# Side-chain changes in a minibinder for a RidA family protein

The site on this RidA family protein from Pseudomonadota posed a problem of mixed chemistry. Its strands and loops set acidic and basic side chains among nonpolar ones, and covering such a surface means accommodating charges that would otherwise face water. All structures and binding effects described here were predicted by a model, and none is an experimental result.

Target sequence: MRKKADASFEDQTRLVLQNIDACLAGAGVSRQHLVSVRVYVTDMNQWPTFNKIYGEWIGDFRPSRAVAGVAELHYGFALEVEAMALAPQA

Starting 91-residue binder: MLILARLKELDDGSKVLVILRYRITPDGVKVYSIEIIYRDKKTGNWLNIPNPNGYYPDVKYVDEVDLSEKLIEKIVKIGEEIAKEMIKELQ

Backbone model:
């Protein structure tokens, strides 16, 4: 399987968000249940690109969001995203 | 990295969420960050509340926080009390 770190920043961003969707679905929740999104990038010049793709992905939902520039990420990835969701009360 | 989160609903129906990021080391618990997130009852939006003592040095706030300084101070105080109790529980 091809390493994700060889992909463009745009492709890595879409894959990360797709992976978040899969995790949410596995937990029985969706993007509407997100409360917090934290983004780590190795190149802050790429933040506008992330923000555009993210905006299309998140739509009207408004989790909190923060960004940090870091020197390196594991396996040479250009970004990582941490997301937190609240499960609805049954 | 370990994460502990705690949610408190305030009397007015708004919410404060504290996210604690930490590690267990041979020297004990090392806290990396304390995030305070506020749910504005009026909009339903989740807002990261500025807390210089609780973030990594390079973390930037990207949320637009249209709250009074007095309300922000109240939210930070509540979040810090919650974080203090969370840290005590880890000891």
């Amino acid at each position: 399987m091809r390493k994700k770190a060889d992909a463009s920043f745009e492709d890595q961003t879409r894959l990360v968000l797709q992976n978040i969707d899969a995790c949410l679905a596995g937990a029985g929740v969706s993007r509407q249940h997100l409360v917090s999104v934290r983004v780590y990038v190795t190149d802050m010049n790429q933040w506008p690109t992330f923000n555009k793709i993210y905006g299309e992905w998140i739509g009207d939902f408004r989790p909190s969001r923060a960004v940090a520039g870091v020197a390196e990420l594991h396996y040479g990835f250009a970004l990582e995203v941490e997301a937190m969701a609240l499960a609805p009360q049954a | 990295m370990l994460i502990l989160a705690r949610l408190k609903e305030l009397d007015d129906g708004s919410k404060v969420l504290v996210i604690l990021r930490y590690r267990i080391t041979p020297d004990g618990v090392k806290v990396y960050s304390i995030e305070i997130i506020y749910r504005d009852k009026k909009t339903g939006n989740w807002l990261n509340i500025p807390n210089p003592n609780g973030y990594y040095p390079d973390v930037k706030y990207v949320d637009e926080v249209d709250l009074s300084e007095k309300l922000i101070e109240k939210i930070v105080k509540i979040g810090e009390e919650i974080a203090k109790e969370m840290i005590k529980e880890l000891q």

Each candidate was compared with the parent, the best design up to that point. All changes were in the binder, and target residues are labelled as such.

## L47->V and N48->L

The starting design had no reliable placement on the target, so these neighbors in strand 4 had no known partners. Predicted affinity was essentially unchanged. The candidate also lacked a dependable pose, and the parent stayed.

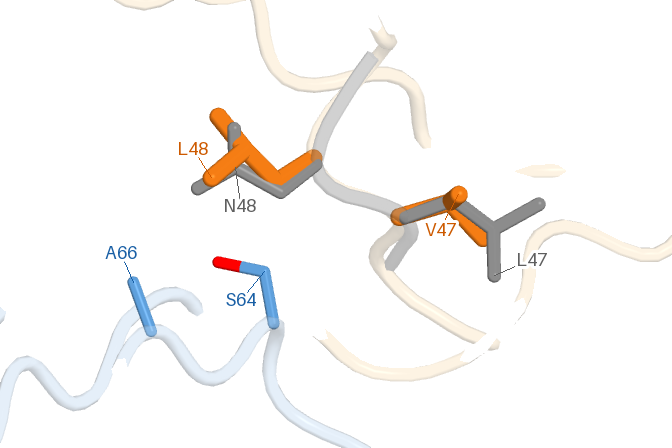
L47->V and N48->L near target S64 and A66, with old side chains gray, new ones orange and target residues blue. Dashes in these pictures mark polar contacts in a single prediction; the text follows the consensus of the predictions, so the two can differ.

## R21->Y and Y55->D

R21 in strand 2 and Y55 in a loop likewise had no assignable contacts. This candidate was about level with the parent by the score. Its placement remained uncertain, and neither change was kept.

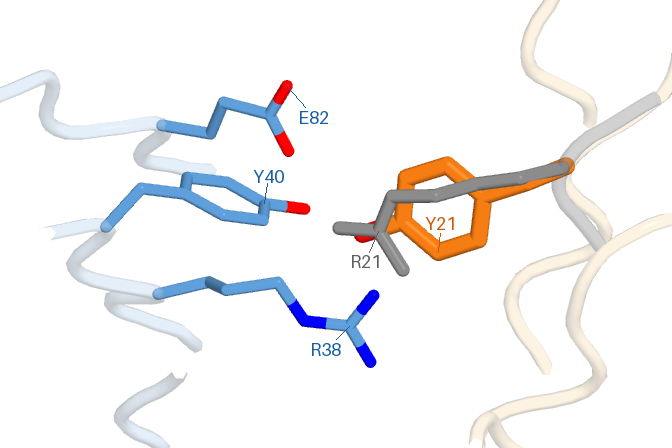
R21->Y with target R38, Y40 and E82.

## I3->R and D58->E

I3 lay in strand 1 and D58 in a loop of the still unplaced binder. The pair was expected to enhance affinity, and the candidate became the parent. It had a credible pose, with R3 forming a salt bridge to target E82 and E58 grazing target V67 and A68. The charge pair may have helped locate the binder, although neither change was tested alone.

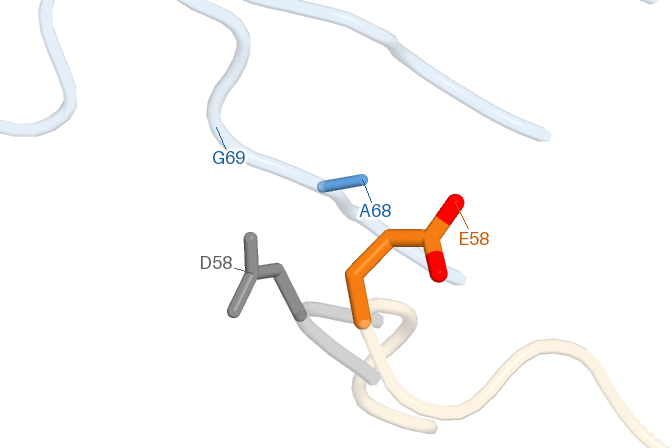
D58->E beside target A68 and G69.

## L17->Y and W46->V

L17 in strand 2 brushed target V35. W46 in strand 4 lay against target V35, P63, S64 and L86, and its backbone hydrogen-bonded to those of target R62 and S64. Predicted affinity was much lower, with no trustworthy pose. Valine probably could not cover the patch that the broad indole ring had, though the larger residue at 17 may also have contributed.

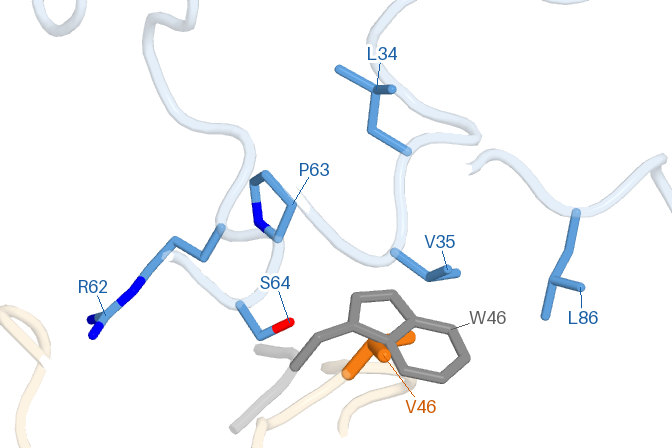
W46->V among target V35, R62, P63, S64 and L86.

## I37->Y and N48->Q

I37 in strand 3 lightly touched target V35, S36 and S64, while N48 skimmed target S64 and R65. The candidate was far inferior by the score and could not be placed reliably. Both replacements were larger, so crowding was one possible cause.

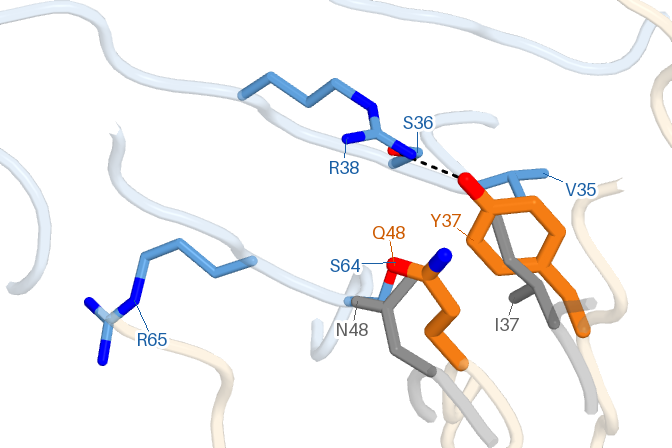
I37->Y and N48->Q near target V35, S36, S64 and R65.

## I37->E and E58->W

This candidate changed I37 again, along with E58, which lay at the edge of target V67 and A68. The changes were expected to reduce affinity sharply, and the pose became uncertain. Both replacements of I37 suggested a preference for a compact nonpolar side chain, but each came with a second change.

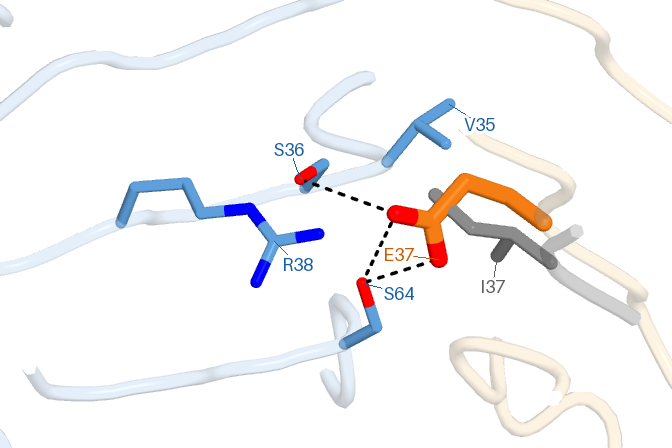
I37->E near target V35, S36, R38 and S64.

## L47->D and K60->A

L47 made only glancing contact with target S64, and the loop residue K60 shared a backbone hydrogen bond with target V67. Predicted affinity was lower, and no clear pose emerged. Alanine can make the same backbone bond, so suspicion fell partly on aspartate, which is poorly suited to strands.

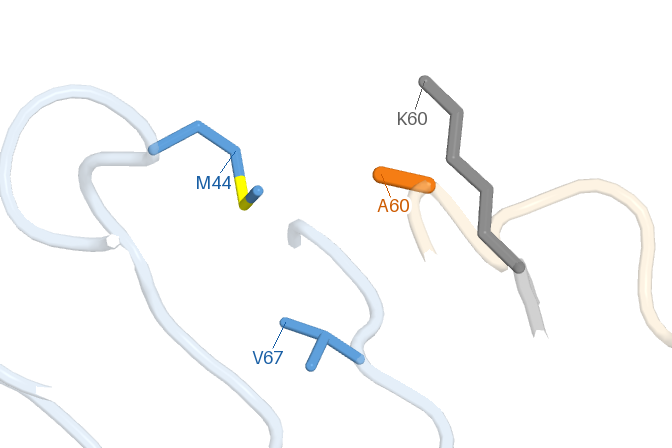
K60->A with target M44 and V67.

## L7->K and V59->Y

L7 in strand 1 rested on target L86, and the loop residue V59 on target R38 and A66. The candidate proved greatly inferior by the score, without a settled placement. Lysine put a charge where two leucines had met, and tyrosine may have been too bulky. Either could have been responsible.

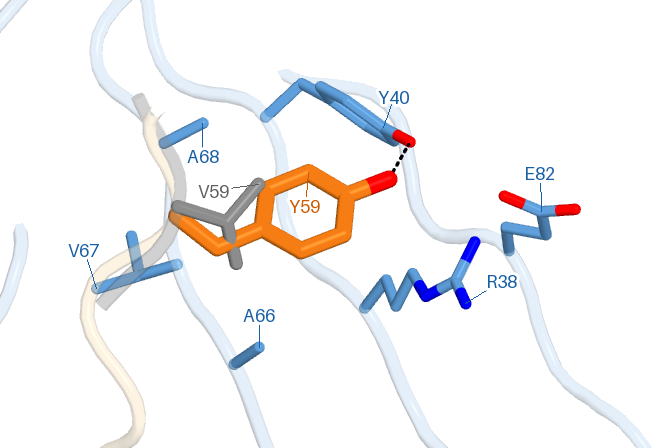
V59->Y near target R38, Y40, A66 and V67.

## Y55->N and E69->P

Neither the loop residue Y55 nor E69 in helix 1 touched the target consistently. Predicted affinity was higher, and both changes were carried forward. The new residues made no lasting contact either, so any benefit may have come through the binder's own conformation.

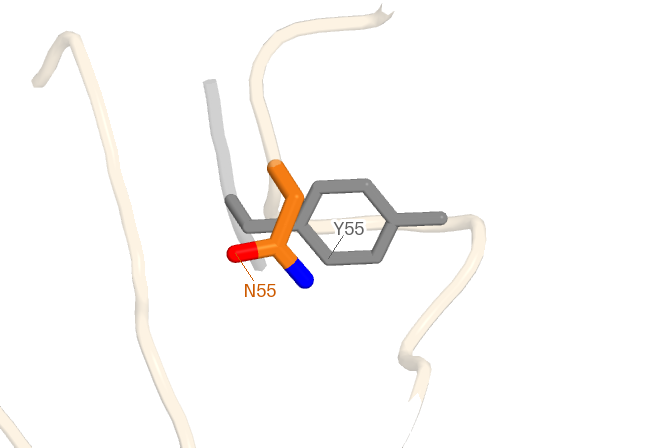
Y55->N, with no target residue close enough to draw.

## R21->K

R21 formed a salt bridge with target E82 and lay against target R38 despite their like charges. This single change was expected to reduce affinity greatly.

K21 kept the salt bridge and hydrogen-bonded to target Y40, but remained near target R38 without packing against it. Elsewhere, binder E35 and V59 gained packing on target R38 and A66 respectively, while binder N48 lost a hydrogen bond to the backbone of target R65. Charge alone seemed insufficient: arginine's flat guanidinium group can stack on another arginine, which lysine's amine cannot.

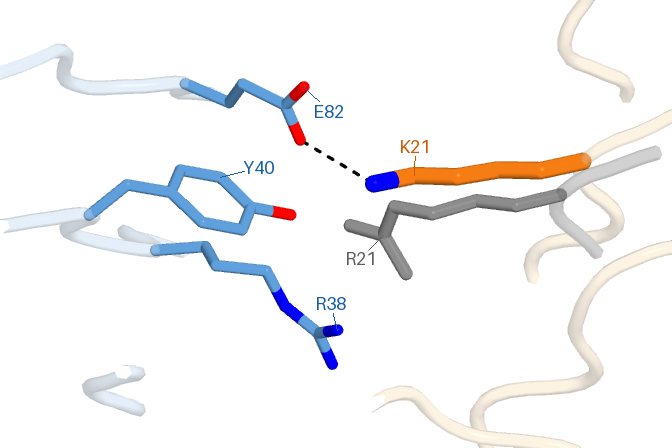
R21->K with target R38, Y40 and E82.

## R21->N and W46->Y

R21 engaged target R38 and E82, while W46 covered the patch around target V35, P63 and L86. Predicted affinity fell far below the parent's, and the binder had no dependable pose. Asparagine lacked the charge and reach of arginine, and tyrosine offered a smaller ring, so both changes plausibly mattered.

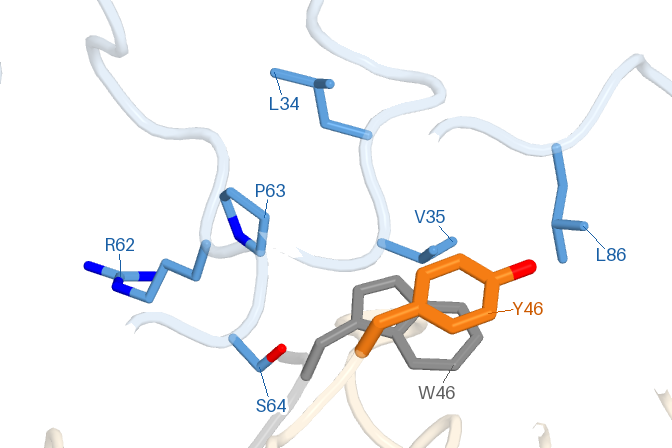
W46->Y among target V35, R62, P63, S64 and L86.

## S33->E and N45->G

S33 in strand 3 just reached target R38, and N45 in strand 4 leaned on target R62. Superior by the score, this candidate became the parent. E33 formed a salt bridge with target R38, G45 hardly met target R62, and binder N48 lost its hydrogen bond to the backbone of target R65. The added charge pair was an appealing explanation, though the glycine may have shared the credit.

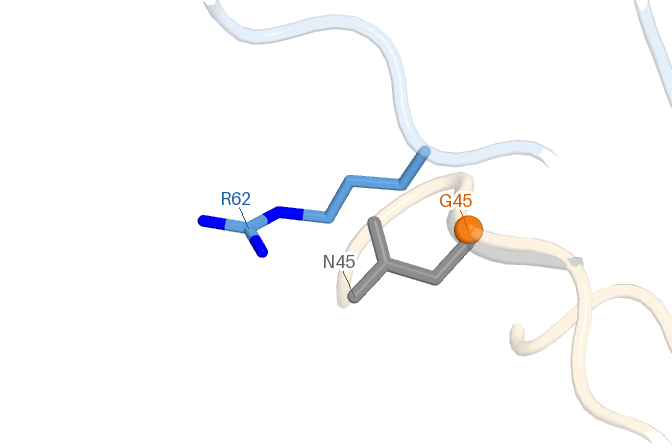
N45->G beside target R62.

## G45->N and L47->E

G45 and L47 made marginal contact with target R62 and S64, respectively. Together, the changes were expected to reduce affinity substantially. N45 regained its packing on target R62, E47 still only grazed target S64, and binder R3 gained packing on target E82. These contacts did not explain the loss.

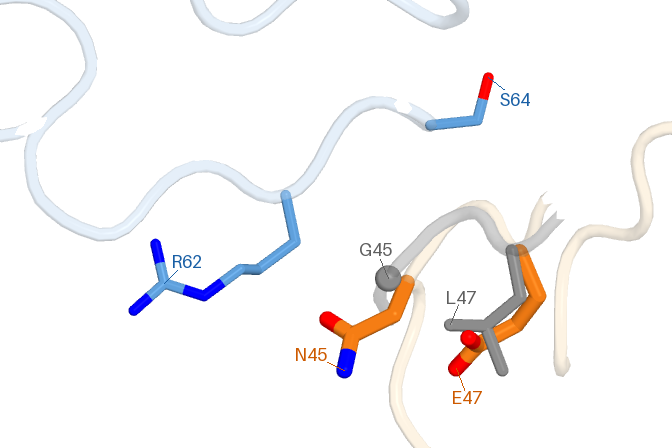
G45->N and L47->E with target R62 and S64.

## R3->V and D63->S

R3 held a salt bridge with target E82, and the loop residue D63 held one with target R65. Predicted affinity was far lower. V3 had no persistent contact and S63 merely brushed target R65. Losing both charge pairs was the likely cause, with their shares unknown.

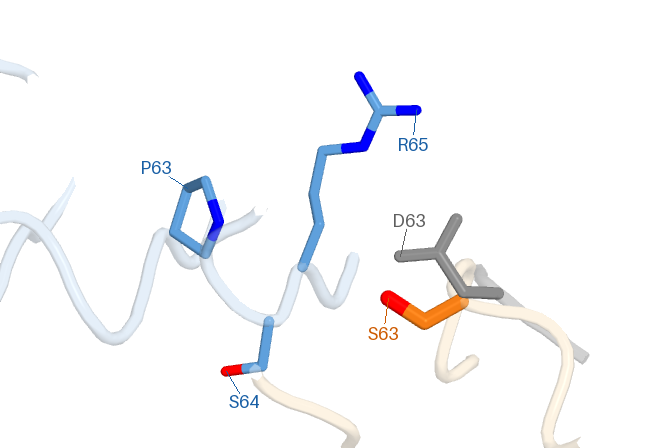
D63->S near target P63, S64 and R65.

## Y56->P

Y56 sat in a loop and had no regular partner on the target. Predicted affinity was higher with proline, which was retained. P56 made no steady contact either. Proline restricts backbone rotation and may have steadied the loop leading into binder residues 59 to 63, which met the target.

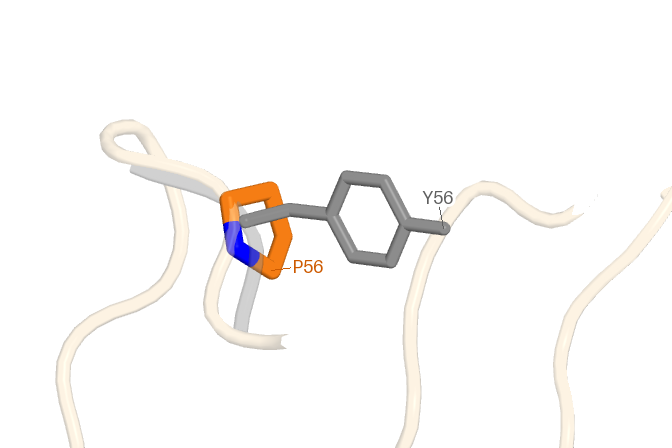
Y56->P, with no target residue within drawing range.

## L47->N

L47 still had only a light touch on target S64. The candidate was markedly inferior by the score. N47 touched the same residue just as lightly, leaving the contacts uninformative. Leucine may have supported the strand bearing W46, a reading consistent with the aspartate and glutamate candidates. Nonpolar valine had been tried only in a binder with no clear pose.

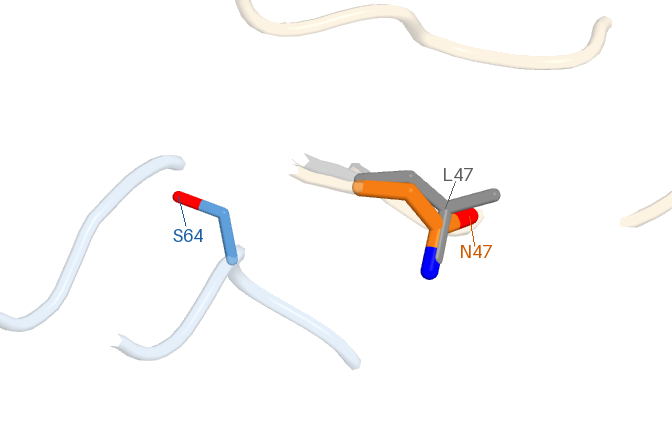
L47->N beside target S64.

## R3->K and W46->L

R3 both packed against target E82 and paired with its charge, while W46 retained its broad patch and backbone bonds to target R62 and S64. A large reduction in affinity was expected, and the candidate could not be positioned with confidence. The changes preserved positive charge and nonpolar character, so side-chain size and shape probably mattered at one or both positions.

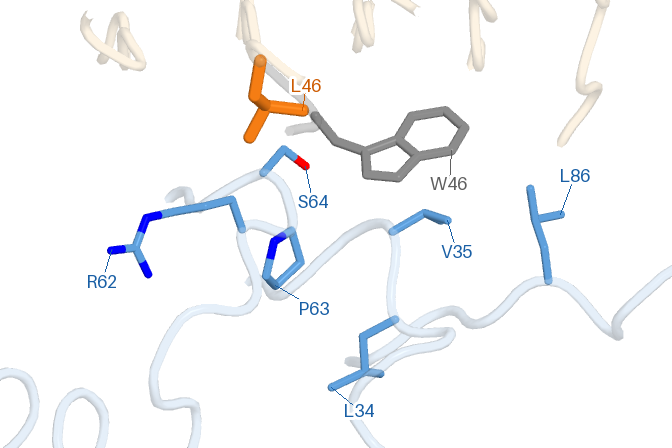
W46->L, laid onto the parent's pose, among target V35, R62, P63, S64 and L86.

## R21->Q

R21 still lay between target R38 and E82. Predicted affinity was much lower with glutamine. Q21 lost the salt bridge and scarcely reached target R38. Binder N48 and D63 gained hydrogen bonds to target S64 and the R65 backbone, while binder I37 and V62 lost packing on target S64 and A66. Removing the like-charge neighbor apparently could not repay the lost pairing and stacking.

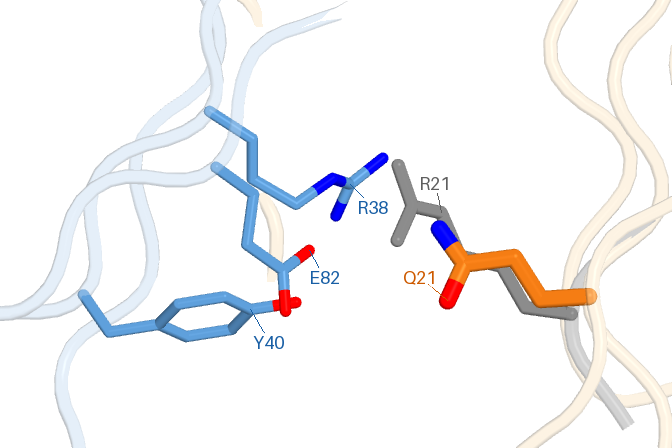
R21->Q with target R38, Y40 and E82.

## What the predictions favored

The best design was the Y56->P candidate, which also carried I3->R, S33->E, N45->G, Y55->N, D58->E and E69->P. Its interface was confidently modelled, and its predicted affinity was far higher than the starting design's.

Final binder: MLRLARLKELDDGSKVLVILRYRITPDGVKVYEIEIIYRDKKTGGWLNIPNPNGNPPEVKYVDEVDLSPKLIEKIVKIGEEIAKEMIKELQ

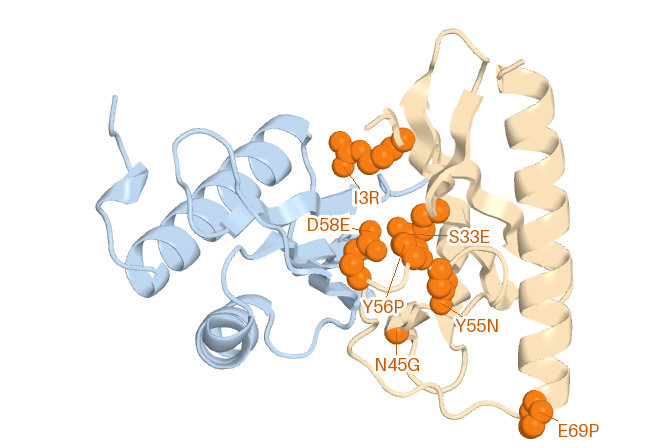
The final complex, with the target pale blue, the binder pale orange and side chains that differ from the start as orange spheres.

The predictions favored complementary charges: binder R3 and R21 for target E82, E33 and E35 for target R38, and D63 for target R65. Evidence for a specific side chain was strongest for arginine at 21.

Nonpolar contacts completed the interface. Binder W46 covered target V35, P63, S64 and L86, with L7 on target L86, A5 and I19 on target M84, and I37 on target S64. In the binder's loop, V59 met target R38, Y61 met target A66, and V62 met target W47, R65 and A66. Backbone hydrogen bonds from binder W46, K60 and V62 secured the target stretch from R62 to V67.

Away from close contact, the predictions favored proline at 56 and retaining leucine at 47 over polar replacements. They argued against replacing R21 and, on the weaker evidence of paired changes, against shrinking W46, removing salt bridges, or adding bulk or charge at the nonpolar contacts.